The target is the bacterial tellurium resistance protein TerD, from Pseudomonadota. Its binding site consists mostly of loops, with acidic side chains set among aromatic and aliphatic ones.

Target sequence: MINLQKNQGINLSKDHAHVRRFLVDTKWDVNAAAQSRLDQFEVNVSAFLLNHKTGKPLAARDEDFVFYNNRQDPTGAVVHRPDDWQDGDDAMTLDLDILAAQNPGVDEVSLIVEIYEGLKRRQNFGHINHTTAVINDADTKTPIAQFRLTEDDATYTAVQMGSFVRENGDWHFKAIGTGYNKGLAAFLSAYGLQAADEE

Starting design, an 85-residue minibinder: MSEEEKKIEELLDELKKAVAGFPLAAEGLTPEKLIKILRDNPDQKSVKKAKLRLIKDVGFTKEEAHRVMDIVIEILEYEEIKKKQ

Predicted structure:
Amino acid sequence: MINLQKNQGINLSKDHAHVRRFLVDTKWDVNAAAQSRLDQFEVNVSAFLLNHKTGKPLAARDEDFVFYNNRQDPTGAVVHRPDDWQDGDDAMTLDLDILAAQNPGVDEVSLIVEIYEGLKRRQNFGHINHTTAVINDADTKTPIAQFRLTEDDATYTAVQMGSFVRENGDWHFKAIGTGYNKGLAAFLSAYGLQAADEE
Amino acid sequence: MSEEEKKIEELLDELKKAVAGFPLAAEGLTPEKLIKILRDNPDQKSVKKAKLRLIKDVGFTKEEAHRVMDIVIEILEYEEIKKKQ
Repeated sequence: MINLQKNQGINLSKDHAHVRRFLVDTKWDVNAAAQSRLDQFEVNVSAFLLNHKTGKPLAARDEDFVFYNNRQDPTGAVVHRPDDWQDGDDAMTLDLDILAAQNPGVDEVSLIVEIYEGLKRRQNFGHINHTTAVINDADTKTPIAQFRLTEDDATYTAVQMGSFVRENGDWHFKAIGTGYNKGLAAFLSAYGLQAADEE
Repeated sequence: MSEEEKKIEELLDELKKAVAGFPLAAEGLTPEKLIKILRDNPDQKSVKKAKLRLIKDVGFTKEEAHRVMDIVIEILEYEEIKKKQ
């Protein structure tokens, strides 16, 4: 398993050609030093299916935003999975071959972690320790790579952990670790979506 | 009755409404049992475990279970305030 740094990537198509589906799991703990009373934290993962036709990463439609209330994209390639409930962690599965075949305009799948109602609850990634995206082979559960958030993201309520990016016919995963002040709504706006039925 | 007692009664009613229609008793997770679990073990691990049981065993959505646990936690906070009187 590779420990990725910010802006580091791996070529999945070359280095992991036998993996049929990827599973991105999130791991996190409450920061006990930041907790003054019992409170509830929930970290969710979301995926945005994006194209760069305009020179910017944009989603074509609302259904290209995959999260707990829109469990899969129209092709079924990208699926929100609450499948390891014993750990309480959200996950996302991706079949990149199906995505490339059935929606070839998509050249990026951006993965966002967000704190459920973080702005309202006054919670941020400074209250949470060691938020980590772990990329696995979904069928064997074998870990491939991981990326851990740094303190630079401590004040945000939503962070882009990384993206699956298609370059020259190959899929890569690239670690990013970038947050926005307005949380998940900022990602929706940046990707050309309206917040009419999200949150 | 005190302000804390009034608030606890309101929260208990809210809890009963939030769980209405779910088979909590069949899974041993009555409102009273949820409160007792957290009263006896008021930590993040116990909150997470109870929430997962609501989702996996009883059939709550993530949002519904999150709300139920928020109400339970708030009840416990008011019980603690009442004790300090």

The binder meets the site with its third and fourth helices, which lie against the target's Leu38, Gln40 and Glu42 and reach out to Val30, Trp85, Tyr116 and Arg121. All structures and outcomes here come from a structural model and, though plausible, have not been checked by experiment. Each candidate carries substitutions in the binder and is compared with the parent, the best design up to that point.

Q44N+M69H weakens predicted binding. In the parent, Gln44 on helix 3 rests against the target's Val30 and hydrogen-bonds to the backbone of Asp39, while Met69 on helix 4 only grazes Gln40. Asparagine is one carbon shorter and may fall short of these partners. The candidate cannot be placed reliably on the target, however, and neither substitution can be singled out.

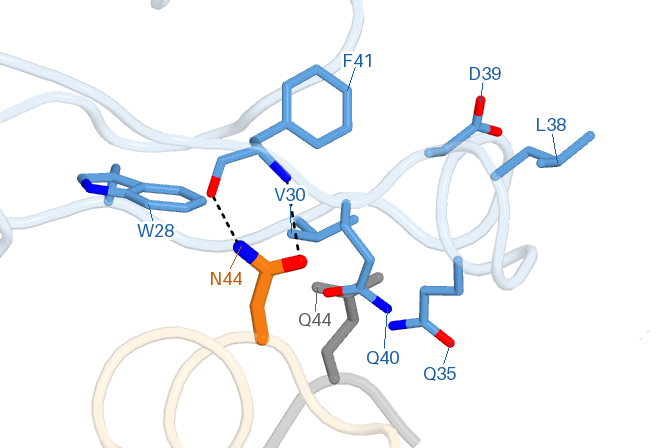
Q44N near the target's Val30 and Asp39, with the old side chain in gray, the new one in orange and target residues in blue. In every panel, a dashed line is a polar contact in that particular model; a bond that most other predictions lack is treated as absent in the text.

Predicted binding is weaker with E63A+D70Q+E77L, all on helix 4. The parent's Glu63 lies against the target's Tyr116, Asp70 bonds to Gln40 and pairs with Arg121, and Glu77 is peripheral. Glutamine cannot supply the charge for that salt bridge, a plausible cost, but the candidate's placement is too uncertain to confirm it.

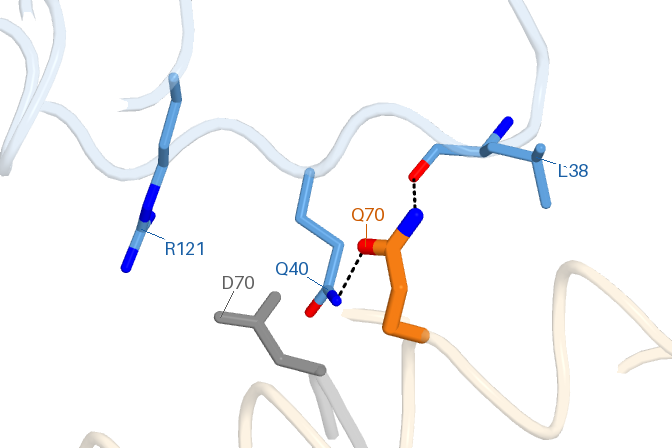
D70Q with the target's Leu38, Gln40 and Arg121.

D43F+Q44Y+V47Q leaves predicted binding about the same. The binder's Tyr44 gives up glutamine's bond to the target's Asp39 but spreads over Trp28, Asp29 and Val30, hydrogen-bonding to the latter two. Gln47 loses valine's packing against Leu38 and Gln40, and Phe43 only skims the target. Gains and losses may cancel, and the parent stays.

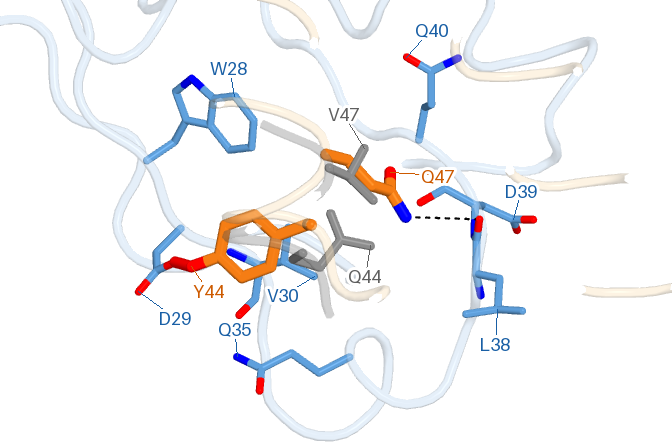
Q44Y and V47Q among the target's Trp28, Asp29, Val30, Leu38 and Gln40.

K56R+E63H+E77H also makes little difference to predicted binding. Where the binder's Lys56 brushed the target's Trp85, arginine engages Gln86 and pairs with Asp87. His63 keeps Tyr116 and adds Tyr68, Glu42 and Asn44, while His77 makes no lasting contact. Possibly offsetting this, the binder's Val47 leaves Leu38, Lys51 loses its bond to Gln40, and Lys62 nears the like-charged Arg81. None of these substitutions is kept.

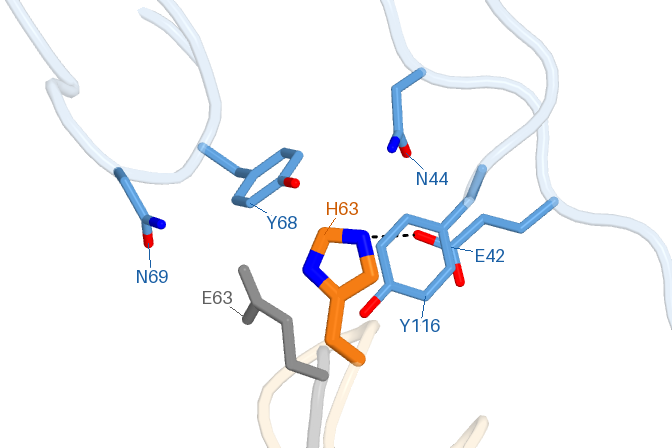
E63H with the target's Glu42, Asn44, Tyr68 and Tyr116.

With K56E alone, predicted binding is essentially unchanged. The binder's helix 3 side chain trades a glancing contact with the target's Trp85 for equally faint ones with Arg71 and Pro82. Tolerance of a charge reversal suggests that this position contributes little in the starting design, which remains the parent.

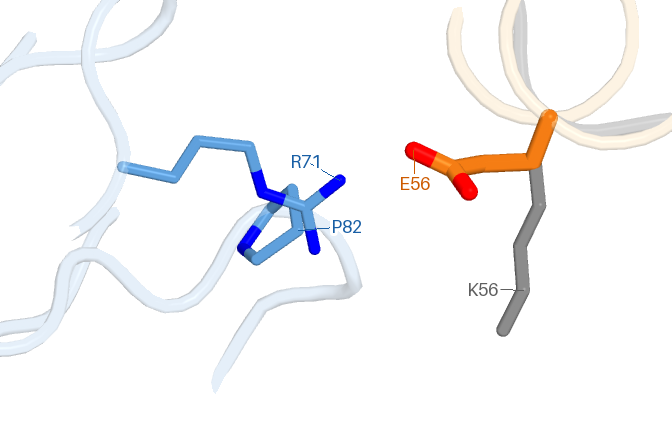
K56E with the target's Arg71 and Pro82, the old binder laid onto the new pose.

L52K makes predicted binding stronger. Leucine on helix 3 simply packed against the target's Trp85. Lysine keeps that contact and adds a hydrogen bond to the Gly88 backbone and a salt bridge to Asp89, so a long carbon chain with a positive tip appears to suit this acidic loop. The binder's Lys45 and Lys48 also gain contacts with Val30 and Trp28, while Lys62 gives up its salt bridge to Glu42. This candidate becomes the parent.

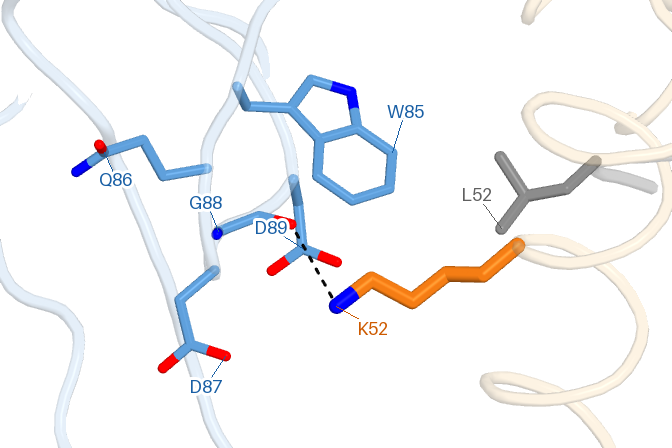
L52K beside the target's loop from Trp85 to Asp89.

Predicted binding weakens with I73V. Isoleucine on helix 4 covers the target's Leu38, Asp39 and Gln40, whereas valine, a carbon smaller, reaches only Leu38. The lost coverage probably outweighs new contacts made by the binder's Gln44 and Leu76.

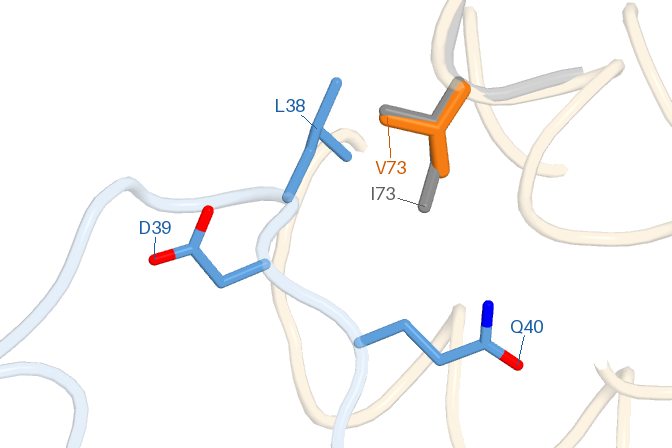
I73V against the target's Leu38, Asp39 and Gln40.

E10K+H66N gives much weaker predicted binding. The binder's position 10, on helix 1, has no stable target contact in either form. His66 on helix 4 hydrogen-bonds to the target's Gln40, Glu42 and Arg121 and packs against Gln40, Tyr116 and Arg121. Asparagine retains Glu42, Tyr116 and a bond from its own backbone to Gln40, but loses Arg121 and the packing on Gln40. Removal of the ring is the likelier cause, though it is not tested alone.

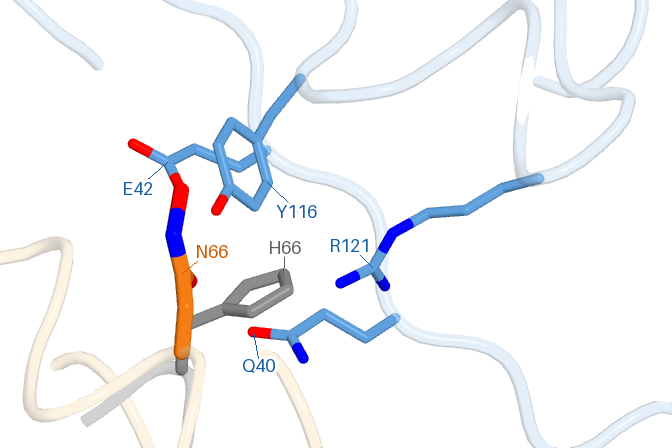
H66N among the target's Gln40, Glu42, Tyr116 and Arg121.

For K48S+K62Y+H66F, predicted binding is far weaker. The binder's Ser48 bonds to the target's Glu42 but lacks lysine's hold on Trp28 and Asp89. Tyr62 keeps a bond to Asn44 and settles against Tyr68 and Tyr116, forfeiting the salt bridge to Asp90. Phe66 preserves histidine's packing without its side-chain hydrogen bonds. The binder shifts, and its Lys52 leaves Trp85. Losing positive charges at an acidic surface may matter, but the effects cannot be separated.

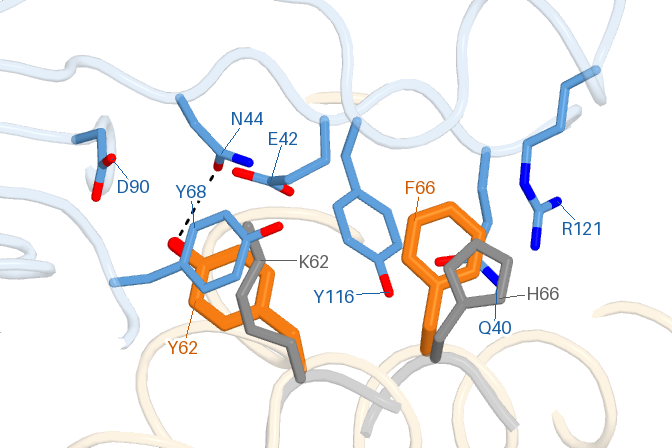
K62Y and H66F near the target's Gln40, Asn44, Tyr68, Asp90, Tyr116 and Arg121, the old binder laid onto the new pose.

D43T lowers the predicted strength of binding. Both side chains, in the loop before helix 3, only graze the target's Leu38, so direct contacts do not explain the result. The effect may be indirect, since the binder's Lys45 loses Val30 and Lys62 loses Pro82 and the Asp89 backbone.

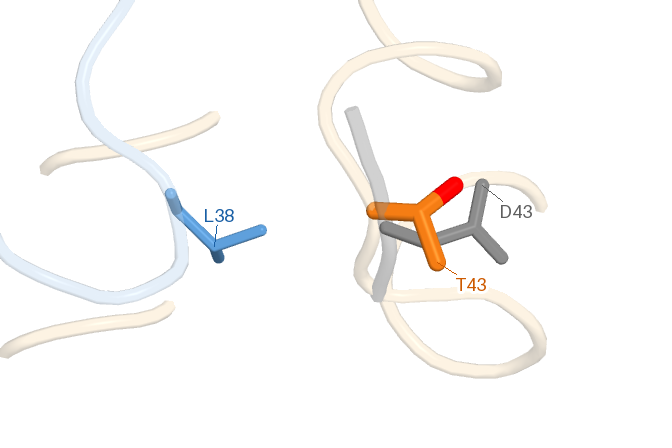
D43T near the target's Leu38, the old binder laid onto the new pose.

K56R, now on its own, yields weaker predicted binding. In this parent, Lys56 lies against the target's Trp85 and hydrogen-bonds to the backbones of Asp83 and Trp85. Arginine keeps the charge but holds no contact, perhaps because its broad tip fits poorly with Lys52 alongside. Its earlier salt bridge to Asp87, formed in a different background, does not reappear.

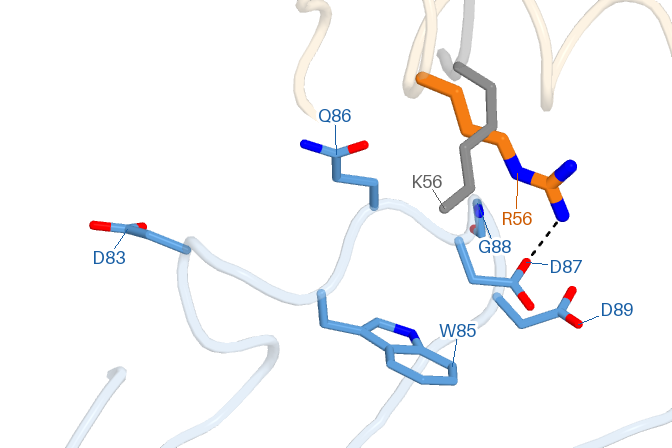
K56R beside the target's Asp83 and the stretch from Trp85 to Asp89.

Much weaker predicted binding follows V47D+K62T+L76W, with no trustworthy placement of the binder. Aspartate puts a charge where the binder's Val47 packed against the target's Leu38 and Gln40. Threonine is short and neutral where Lys62 reached Asn44 and Asp90, and tryptophan adds bulk where Leu76 skimmed Leu38. Any of these could contribute.

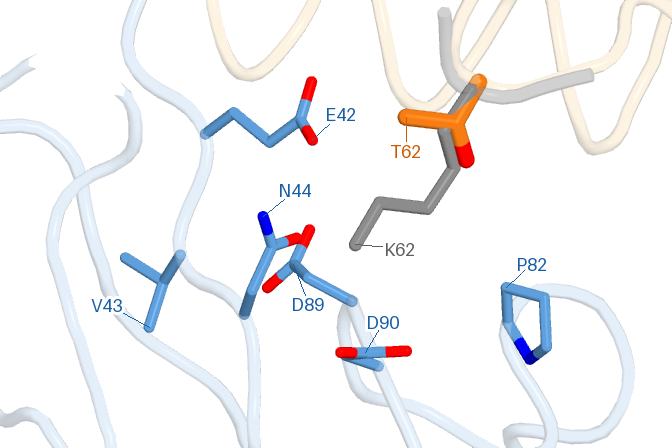
K62T near the target's Glu42, Asn44, Pro82 and Asp90, the candidate laid onto the parent's pose.

With K48R, predicted binding is weaker. Like lysine, arginine on helix 3 packs against the target's Trp28 and pairs with Asp89, but it lacks the hydrogen bond to the Trp28 backbone. The binder's Lys45 and Lys62 also lose contacts. In this parent, the larger group seems to give up a bond without finding a new partner.

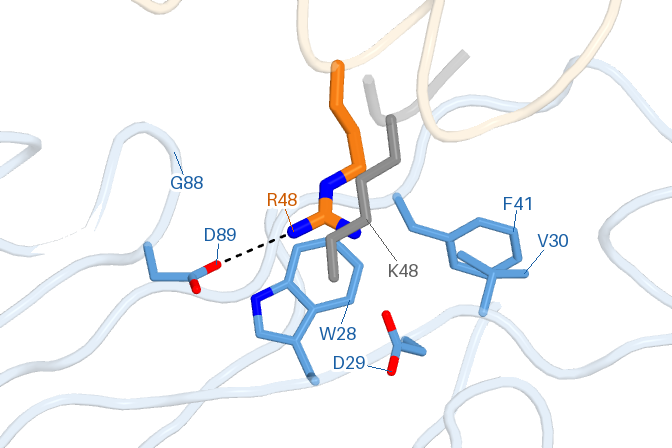
K48R with the target's Trp28, Val30 and Asp89.

K45E+D70I sharply weakens predicted binding and leaves the binder's placement unresolved. The parent's Lys45 rests on the target's Val30, and glutamate reverses its charge near an acidic site. Isoleucine can make neither Asp70's hydrogen bond to Gln40 nor its salt bridge to Arg121. Both candidates that replace Asp70 fare poorly, although each carries other substitutions.

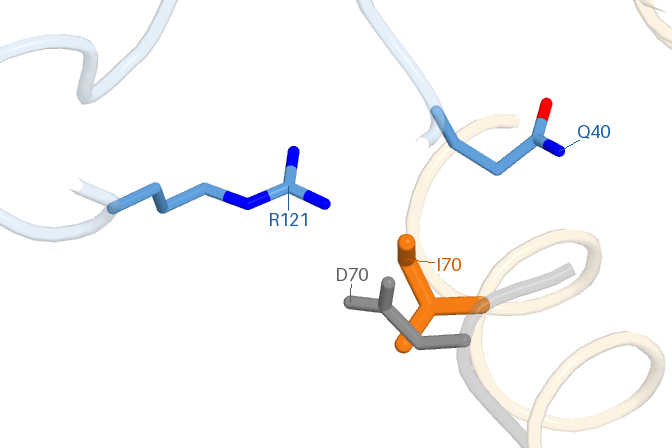
D70I with the target's Gln40 and Arg121.

Predicted binding is far weaker for D43G. Only a faint contact with the target's Leu38 is lost directly, yet the binder shifts, with its Gln44 leaving Gln35, Lys45 leaving Val30 and Val47 leaving Leu38. Aspartate just before a helix often caps it, and glycine adds flexibility. Together with D43T, this suggests that Asp43 helps position helix 3, although the earlier candidate containing D43F shows it can be replaced in some settings.

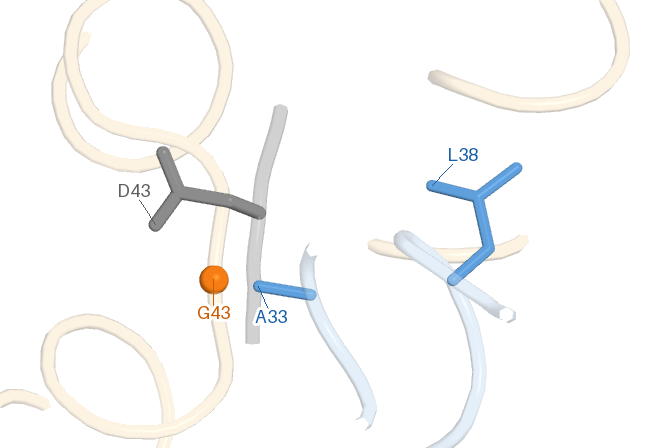
D43G near the target's Ala33 and Leu38.

I35V+K51R+H66F strengthens predicted binding. The binder's position 35, on helix 2, stays clear of the target. Arg51 keeps lysine's bonds to the target's Gln40 and Glu42 and adds one to the Phe41 backbone, as its several hydrogen-bond donors allow. Phe66 exchanges histidine's side-chain hydrogen bonds for packing that extends to Glu42 as well as Gln40, Tyr116 and Arg121. Meanwhile, the binder's Lys48 loses its bond to the Trp28 backbone. No single substitution can be credited, but phenylalanine is evidently acceptable here, so the earlier loss with H66F may have come from its companions. The whole set passes into the new parent.

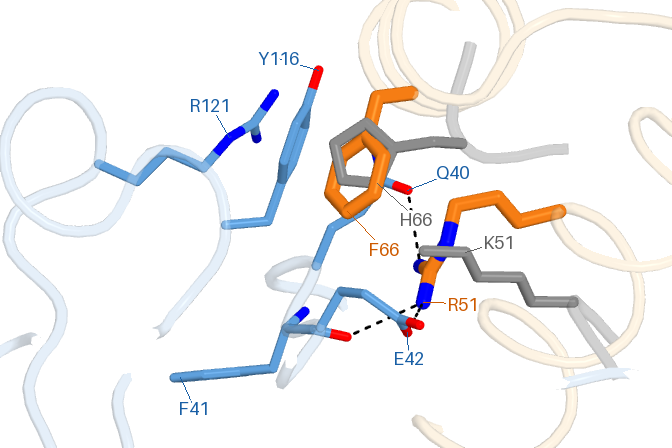
H66F and K51R with the target's Gln40, Phe41, Glu42, Tyr116 and Arg121.

Predicted binding is stronger with K48R+V68A. The binder's Arg48 retains the target's Trp28 and Asp89 and adds a salt bridge to Glu42, and Gln44 regains Gln35. Position 68 on helix 4 has no lasting target contact as valine or alanine. Unlike in the earlier K48R candidate, arginine has no bond to the Trp28 backbone to lose and gains a partner, which may explain the reversal. An indirect effect of V68A is also possible. Both substitutions are kept.

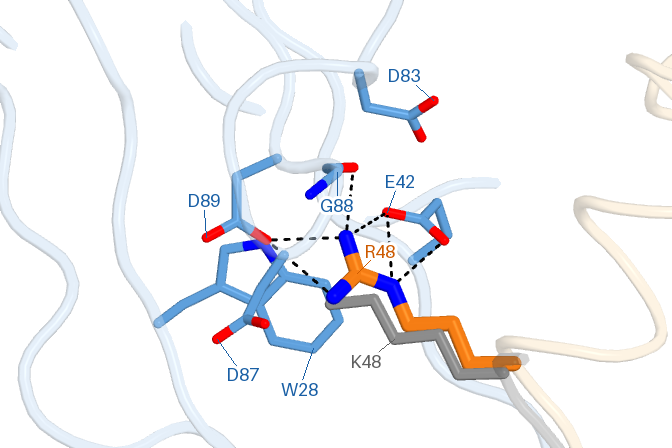
K48R with the target's Trp28, Glu42 and Asp89.

This candidate is the best overall. It carries I35V+K48R+K51R+L52K+H66F+V68A, its interface is modelled with confidence, and its predicted binding is far stronger than that of the starting design.

Final sequence: MSEEEKKIEELLDELKKAVAGFPLAAEGLTPEKLVKILRDNPDQKSVRKARKRLIKDVGFTKEEAFRAMDIVIEILEYEEIKKKQ

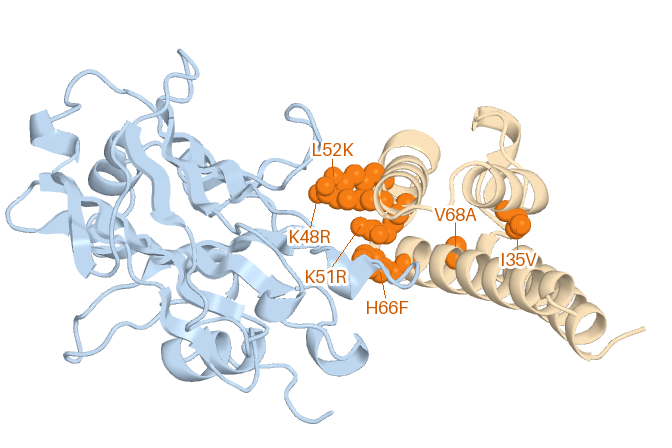
The final complex, with the target in pale blue, the binder in pale orange and side chains that differ from the start as orange spheres.

The predictions favor a binder that surrounds the target's Gln40 and answers the neighboring acids with long, positive side chains. On helix 3, Arg48 and Arg51 share the target's Glu42, Arg48 also reaches Asp89, and Lys52 ends up paired with Asp83. Nonpolar Val47 and Ile73 cover the target's Leu38 and Gln40, while Gln44 reaches Val30 and the Asp39 backbone. On helix 4, the favored arrangement has a ring at position 66 against the target's Tyr116 and Arg121, an acid at 70 for Arg121 and Gln40, and lysine at 62 bonding to Asn44.

The predictions disfavor shrinking the binder's Ile73 or replacing Asp43 with threonine or glycine. With less certainty, since the substitutions come in groups, they also disfavor losing the ring at 66 or the charges at 62 and 70. Lysine and arginine are not interchangeable at 48 or 56, where the better choice appears to depend on the surrounding residues.